User: How can a binder grip a site where greasy side chains sit among polar and charged ones? The target is a carbonic anhydrase from the FCB group, possibly a single domain, and the binder is a nanobody.

Target: MIQAGTVVQSNVEPYHHFIALTSPNAADEVLFVTCSDARHFPFEPVRLHEGDHPFVVKETALVLKRTRRVAVAKIASNIPLHFARRTPLDAAVLQRLQAEAKASGRLPPAWIDDLP

Starting nanobody: QVQLQESGGGLVQPGGSLRLSCAASGLTPSILIMGWFRQAPGKEREFVAMIRFARGSTDYADSVKGRFTISRDNGKNTVYLQMDSLKPEDTAVYYCAAVEYLRGAGDFFDFRLSWGQGTQVTVSS

Here is the predicted structure of the unmutated complex.
Amino acid sequence: MIQAGTVVQSNVEPYHHFIALTSPNAADEVLFVTCSDARHFPFEPVRLHEGDHPFVVKETALVLKRTRRVAVAKIASNIPLHFARRTPLDAAVLQRLQAEAKASGRLPPAWIDDLP
Amino acid sequence: QVQLQESGGGLVQPGGSLRLSCAASGLTPSILIMGWFRQAPGKEREFVAMIRFARGSTDYADSVKGRFTISRDNGKNTVYLQMDSLKPEDTAVYYCAAVEYLRGAGDFFDFRLSWGQGTQVTVSS
């Protein structure tokens, strides 16, 4: 099931990780966020650090400018061929990312409503 | 969109072997991954094997590791599933799948998943 804190990894190089930042809204969509090496996105304010999740071996940015509202069915149908499912985020980490994304000013107002 | 055609299914005794083929047709220089799934009656479709086109790396479901091998023709969009040491539990319809890059769509939406029609494999005495 795709819900807030779901982590998937692309099976296509460079094997980026993606996070569902929200649980499904009324339209059955989540905010789907690309994770990338923070060195490539120095101005992205929301970060993961070592210890936040097993995939995080270096400072990692949530690339909010590439965030999309994505249907759960589209993500789910791409598992496991395109996406490999990974351990979900711990609740505390998820809550921090949600709060920071909301405060960042980087997301459209309509999408802020999907955040708790 | 790529068209996928499976072949090579059939009836085989336990311990036997089969080789499945999946040919991708049309102009499909954008295929990134091909793989095999299977669905037994009354069960959900399950992953079997995949091969990534960039460097040829493979992954397998635990249930088939050591018995099944996925491979690709060099320079072609045809993949094979060599199935050895077949068991009755391997009985299923086997589906080929492909992930294509879609030019100009952007982020993760640049990819399209396509399915073949399926080929029956029956392992029975």
């Amino acid at each position: 099931m795709i819900q807030a804190g779901t982590v998937v990894q692309s099976n296509v190089e460079p094997y980026h990780h993606f996070i569902a930042l929200t649980s499904p809204n009324a339209a059955d969509e989540v905010l789907f966020v690309t994770c990338s090496d923070a060195r490539h996105f120095p101005f992205e304010p929301v970060r993961l650090h070592e210890g936040d999740h097993p995939f995080v071996v270096k400072e990692t940015a949530l690339v909010l400018k590439r965030t999309r509202r994505v249907a759960v069915a589209k993500i789910a149908s791409n598992i496991p061929l395109h996406f490999a499912r990974r351990t979900p985020l711990d609740a505390a980490v998820l809550q921090r990312l949600q709060a920071e994304a909301k405060a960042s000013g980087r997301l459209p107002p309509a999408w802020i409503d999907d955040l708790p | 969109q790529v068209q996928l055609q499976e072949s090579g299914g059939g009836l085989v005794q336990p311990g036997g072997s089969l080789r499945l083929s999946c040919a991708a047709s049309g102009l499909t220089p954008s295929i990134l991954i091909m793989g095999w799934f299977r669905q037994a009656p009354g069960k959900e479709r399950e992953f079997v094997a995949m091969i990534r086109f960039a460097r040829g790396s493979t992954d397998y479901a635990d249930s088939v590791k050591g018995r099944f091998t996925i491979s690709r023709d060099n320079g072609k969009n045809t993949v094979y599933l060599q199935m050895d040491s077949l068991k009755p539990e391997d009985t299923a319809v086997y589906y080929c799948a492909a992930v294509e890059y879609l030019r100009g769509a952007g982020d993760f939406f640049d990819f399209r998943l396509s399915w073949g029609q399926g080929t029956q494999v029956t392992v029975s005495s």

Model: It has to cover the nonpolar surface without stranding polar groups. Every structure and effect here comes from a computational prediction, with nothing measured. Numbering is sequential along each chain, without an antibody scheme. The starting design is the first parent, and any mutant that improves on its parent succeeds it.

User: Which direction does binding move with Phe109Leu, in CDR3?

Model: Nowhere; the prediction stays flat. Phenylalanine packs against the target's Arg68, Val70 and Lys74, while leucine keeps only Arg68. The ring seems dispensable here, but the parent stays.

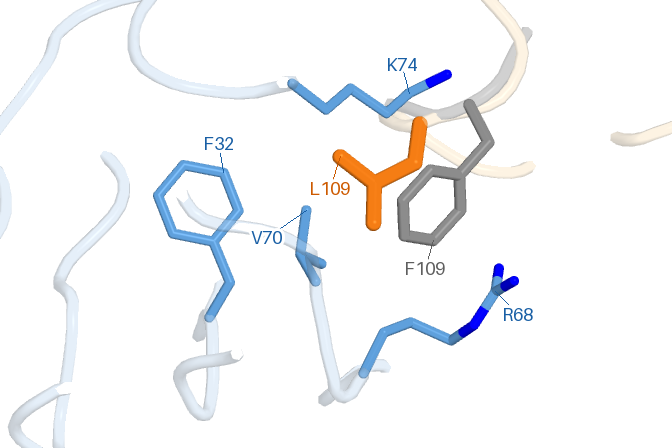
Phe109Leu near Phe32, Arg68, Val70 and Lys74, with the old side chain gray, the new one orange and target residues blue. Each close-up shows one of several predicted models, with close polar atoms joined by dashes; some don't hold up in repeat predictions, and the text doesn't count them.

User: Rank Gly35Asp, in CDR1, against the parent.

Model: The parent is predicted to bind far more strongly. Glycine just grazes the target's Leu81, and the mutant has no reliable docked structure. Aspartate probably forces bulk and charge into a tight, greasy spot.

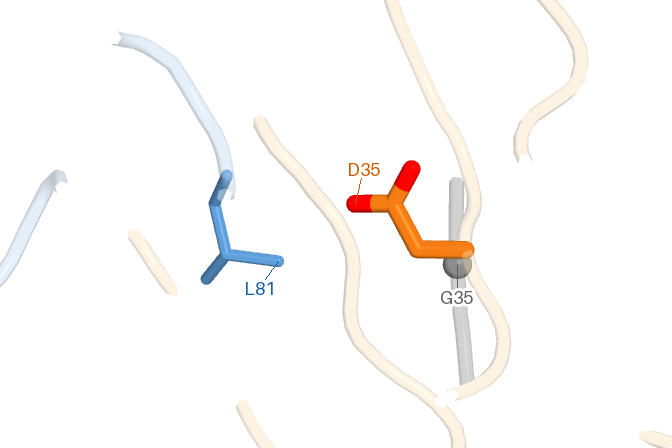
Gly35Asp beside the target's Leu81.

User: Would Ala97Ile, at the base of CDR3, help or hurt?

Model: Hurt, according to the model. Alanine also brushes the target's Leu81, and with isoleucine the binder's placement becomes uncertain. Even a nonpolar side chain may be too large here.

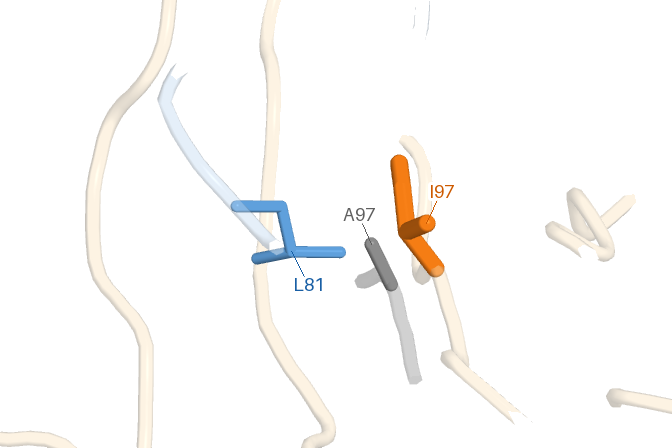
Ala97Ile beside the target's Leu81.

User: Which way does binding go with Phe108Glu, in CDR3?

Model: Sharply upward in the prediction, so this mutant becomes the parent. Phenylalanine lies against the target's Phe18, Phe32 and Val70. Glutamate keeps Phe18 and hydrogen-bonds to His16 and Thr34, plausibly satisfying polar groups that a ring cannot. Its neighbors adjust too: Phe109 trades the target's Val70 for Arg66, and Phe111 gains Lys74 and Asn78.

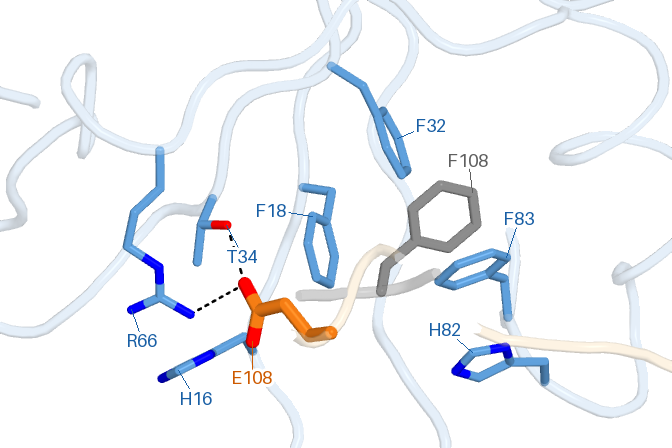
Phe108Glu among the target's His16, Phe18, Phe32 and Thr34.

User: Which binds more strongly, Met50His in CDR2 or the parent?

Model: The parent, by a wide computed margin. Methionine spans the target's Asn11 and Leu81, whereas histidine reaches only Leu81, and the binder's Phe109 loses Arg66. A flexible nonpolar chain likely fits this gap better than a rigid polar ring.

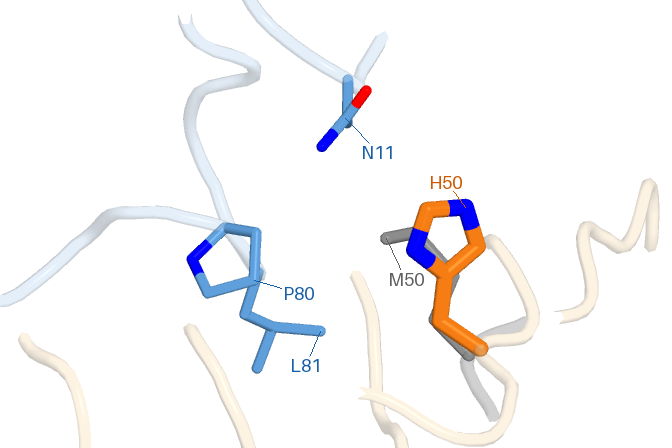
Met50His near the target's Asn11, Pro80 and Leu81.

User: Does Ile33Arg, in CDR1, help or hurt the interaction?

Model: It is predicted to hurt badly. Isoleucine nestles against the target's Asn11, Val12 and Leu81, while arginine yields no trustworthy complex. A long, charged side chain presumably suits this largely nonpolar patch poorly.

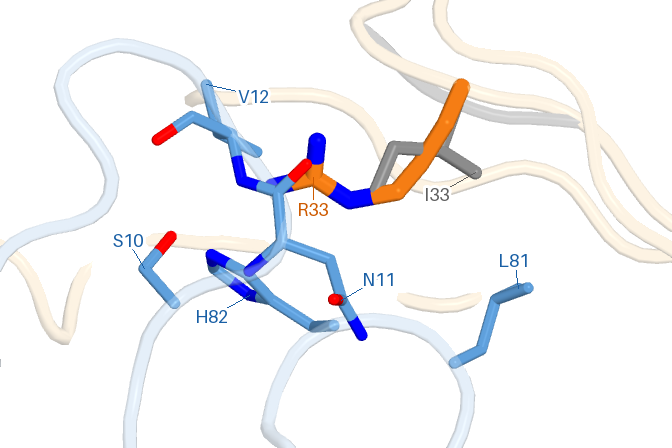
Ile33Arg laid onto the parent's pose, near the target's Asn11, Val12 and Leu81.

User: Where does Arg52Ser, in CDR2, take binding?

Model: Steeply downward, as modelled. Arginine hydrogen-bonds to both the backbone and side chain of the target's Asn11 and rests against Tyr15. The mutant cannot be placed with confidence, perhaps because serine is too short to supply those bonds.

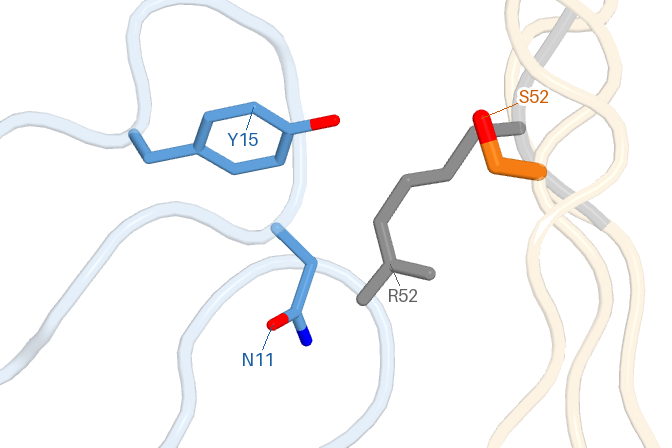
Arg52Ser near the target's Asn11 and Tyr15.

User: How does Ile33Leu rank against the parent?

Model: They look equivalent in predicted binding, so the parent stays. Leucine meets the same target residues as isoleucine: Asn11, Val12 and Leu81. Size and greasiness seem to matter more than branching.

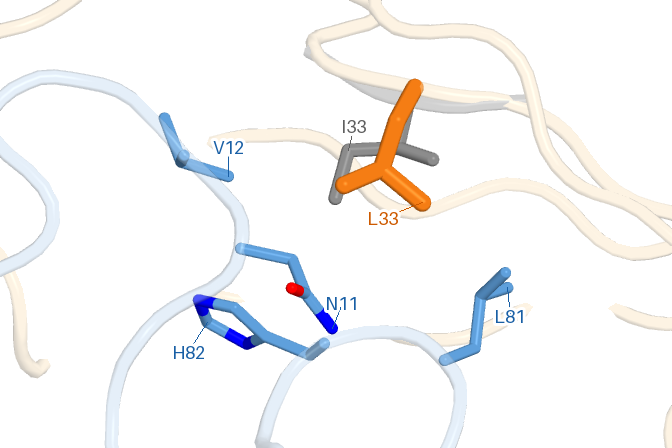
Ile33Leu near the target's Asn11, Val12, Leu81 and His82.

User: Would Asp110Gly, in CDR3, help or hurt?

Model: The model says hurt. Aspartate only skims the target's Lys74, and glycine makes no lasting contact. The binder's Glu108 loses its bond to His16, while Phe109 slips from Arg66 back to Val70. Aspartate may help hold the loop in position beside these basic target residues.

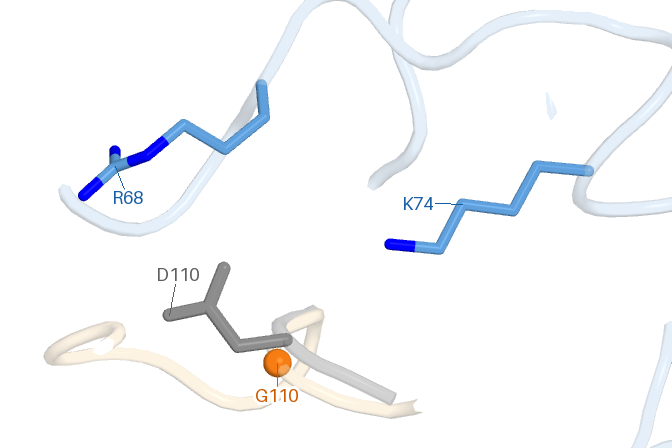
Asp110Gly near the target's Arg68 and Lys74.

User: Which direction does binding move with Phe111Ser, in CDR3?

Model: Far downward, by prediction. The ring sits among the target's Lys74, Asn78, His82 and Phe83, while serine scarcely reaches His82. Other contacts reshuffle, with the target's Thr34 bonding to the binder's Asp107 instead of Glu108, but that apparently cannot make up for the missing bulk.

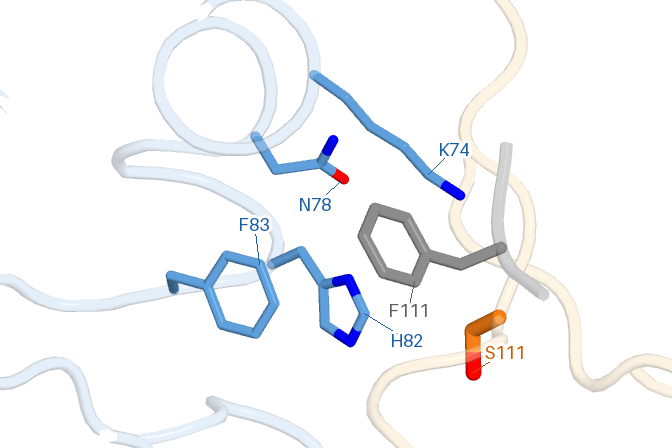
Phe111Ser among the target's Lys74, Asn78, His82 and Phe83.

User: Rank Phe109Leu against the present parent, which carries Glu108.

Model: The mutant appears stronger in the model and becomes the parent. Leucine keeps the ring's contacts with the target's Phe18, Phe32 and Arg68, plus a backbone hydrogen bond to Lys74. It gives up Arg66, and the binder's Glu108 loses its bond to Thr34, so the contacts alone do not explain the gain. This replacement is neutral alongside Phe108, which suggests its value depends on its neighbor.

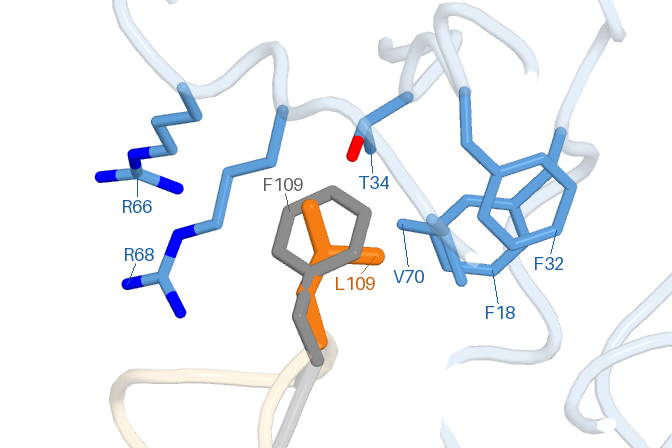
Phe109Leu near the target's Phe18, Phe32, Arg66 and Arg68.

User: Is Arg103Pro, in CDR3, a help or a hindrance?

Model: A predicted hindrance. Arginine sits near the like-charged Arg68 of the target, and proline has no persistent contact. Removing repulsion ought to be favorable, so the contacts leave this unexplained; proline may distort the loop.

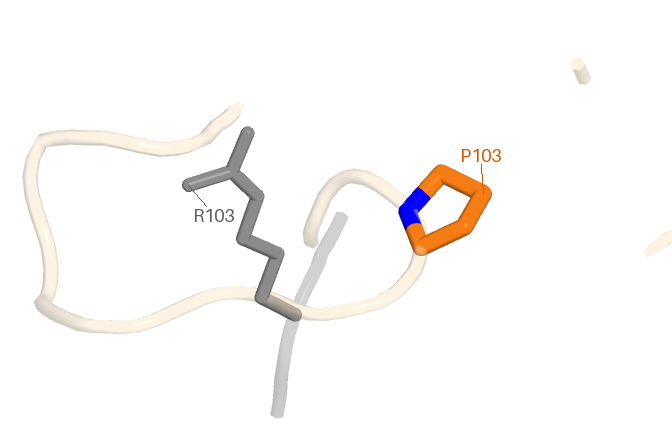
Arg103Pro with the parent laid onto the mutant's pose, and no target residue close enough to draw.

User: Which way does Asp110Leu move binding?

Model: Strongly downward in the calculation. In this parent, aspartate forms a salt bridge with the target's Arg68, which leucine merely brushes. Together with the glycine result, this suggests the position wants an acid.

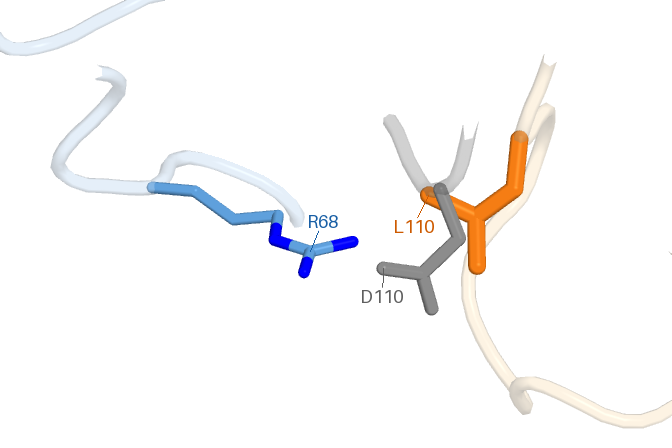
Asp110Leu beside the target's Arg68.

User: Which ranks higher, Leu113Phe in CDR3 or the parent?

Model: The parent is expected to bind much more strongly. Leucine rests on the target's Asn78, in a helix, and phenylalanine leaves no dependable binding arrangement. The ring may be too bulky there.

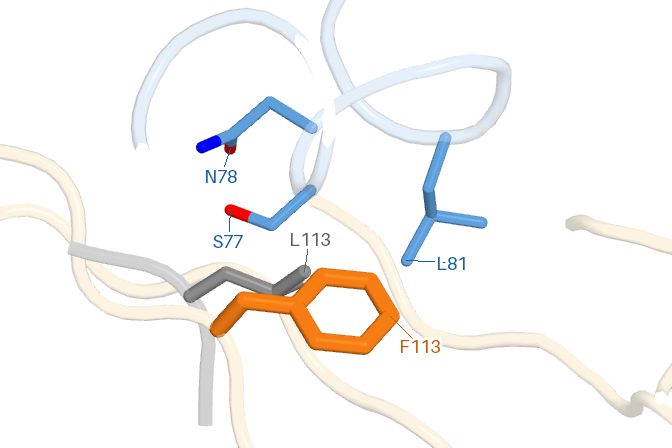
Leu113Phe near the target's Ser77, Asn78 and Leu81.

User: Would Ile33Gln help or hurt?

Model: Hurt severely, the prediction says. Isoleucine's fit against the target's Asn11, Val12 and Leu81 gives way to an unsettled complex. Since neutral glutamine fares poorly like arginine, while leucine is tolerated, polarity is the likely problem.

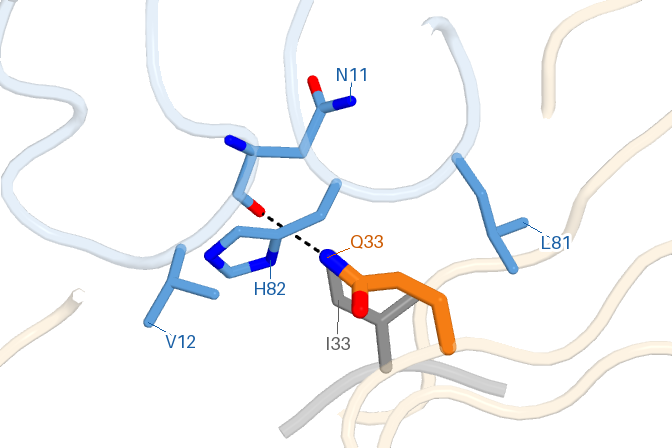
Ile33Gln near the target's Asn11, Val12, Leu81 and His82.

User: What direction does binding take with Phe111Leu?

Model: A large predicted drop. Phenylalanine contacts the target's Lys74, Asn78, His82 and Phe83, with a backbone hydrogen bond to Lys74. Leucine retains only His82. As with serine, a smaller side chain seems unable to span this pocket, even when greasy.

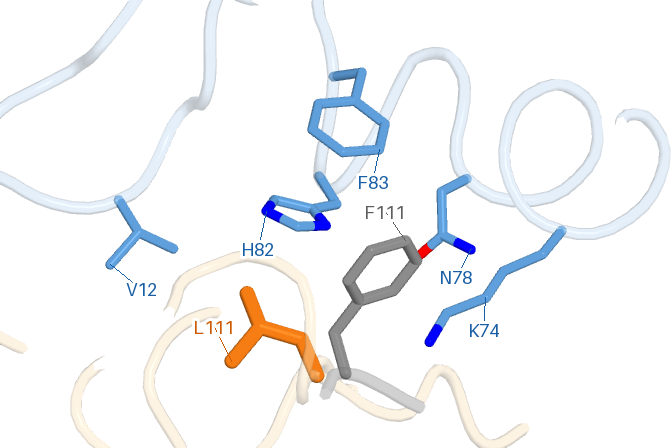
Phe111Leu near the target's Lys74, Asn78, His82 and Phe83.

User: Rank Val99Thr, in CDR3, against the parent.

Model: The mutant comes out stronger in the prediction and is carried forward. Valine touches the target's Leu81 and His82. Threonine lets go of Leu81 but adds a hydrogen bond to His82, and the binder's Leu109 gains Phe83. The hydroxyl probably gives the histidine a partner with little change in shape.

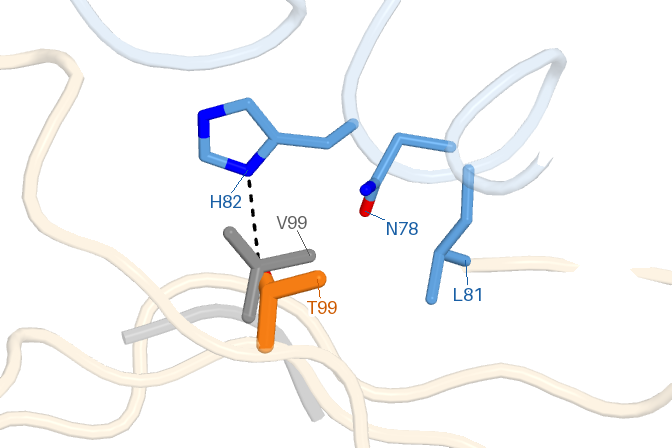
Val99Thr near the target's Asn78, Leu81 and His82.

User: Which design is best overall?

Model: The one combining Phe108Glu, Phe109Leu and Val99Thr. It is predicted to bind far better than the start, with a confidently modelled interface.

Final nanobody: QVQLQESGGGLVQPGGSLRLSCAASGLTPSILIMGWFRQAPGKEREFVAMIRFARGSTDYADSVKGRFTISRDNGKNTVYLQMDSLKPEDTAVYYCAATEYLRGAGDELDFRLSWGQGTQVTVSS

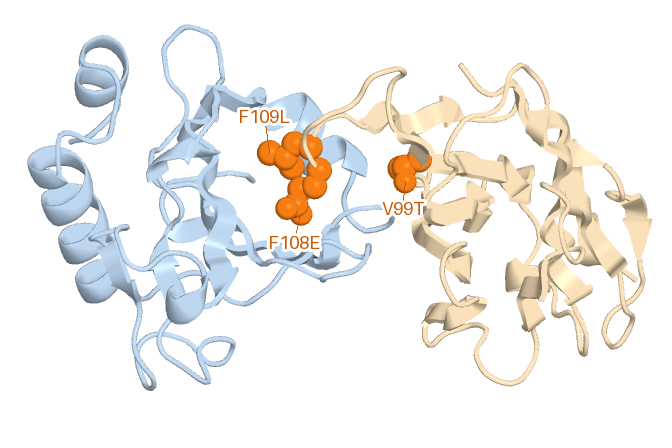
The final complex, with the target pale blue, the binder pale orange and side chains that differ from the start as orange spheres.

User: What does this target want from a binder?

Model: The predictions favor snug nonpolar packing with well-placed polar partners. Around the target's Asn11, Val12 and Leu81, they favor isoleucine or leucine at binder position 33, methionine at 50 and a hydrogen-bonding arginine at 52. Framework Phe37 and Phe47 cover the target's Pro80, though their importance is untested.

In CDR3, they favor Thr99 and Glu108 bonding to the target's His82 and His16, and Asp110 pairing with Arg68. With Glu108 present, leucine suits position 109, against the target's Phe18 and Phe32. Position 111 appears to need its aromatic ring, between the target's Lys74, Asn78, His82 and Phe83.

They argue against polar side chains at binder positions 33 and 50, added bulk or charge at 35, larger residues at 97 and 113, smaller ones at 52 and 111, proline at 103, and losing the acid at 110.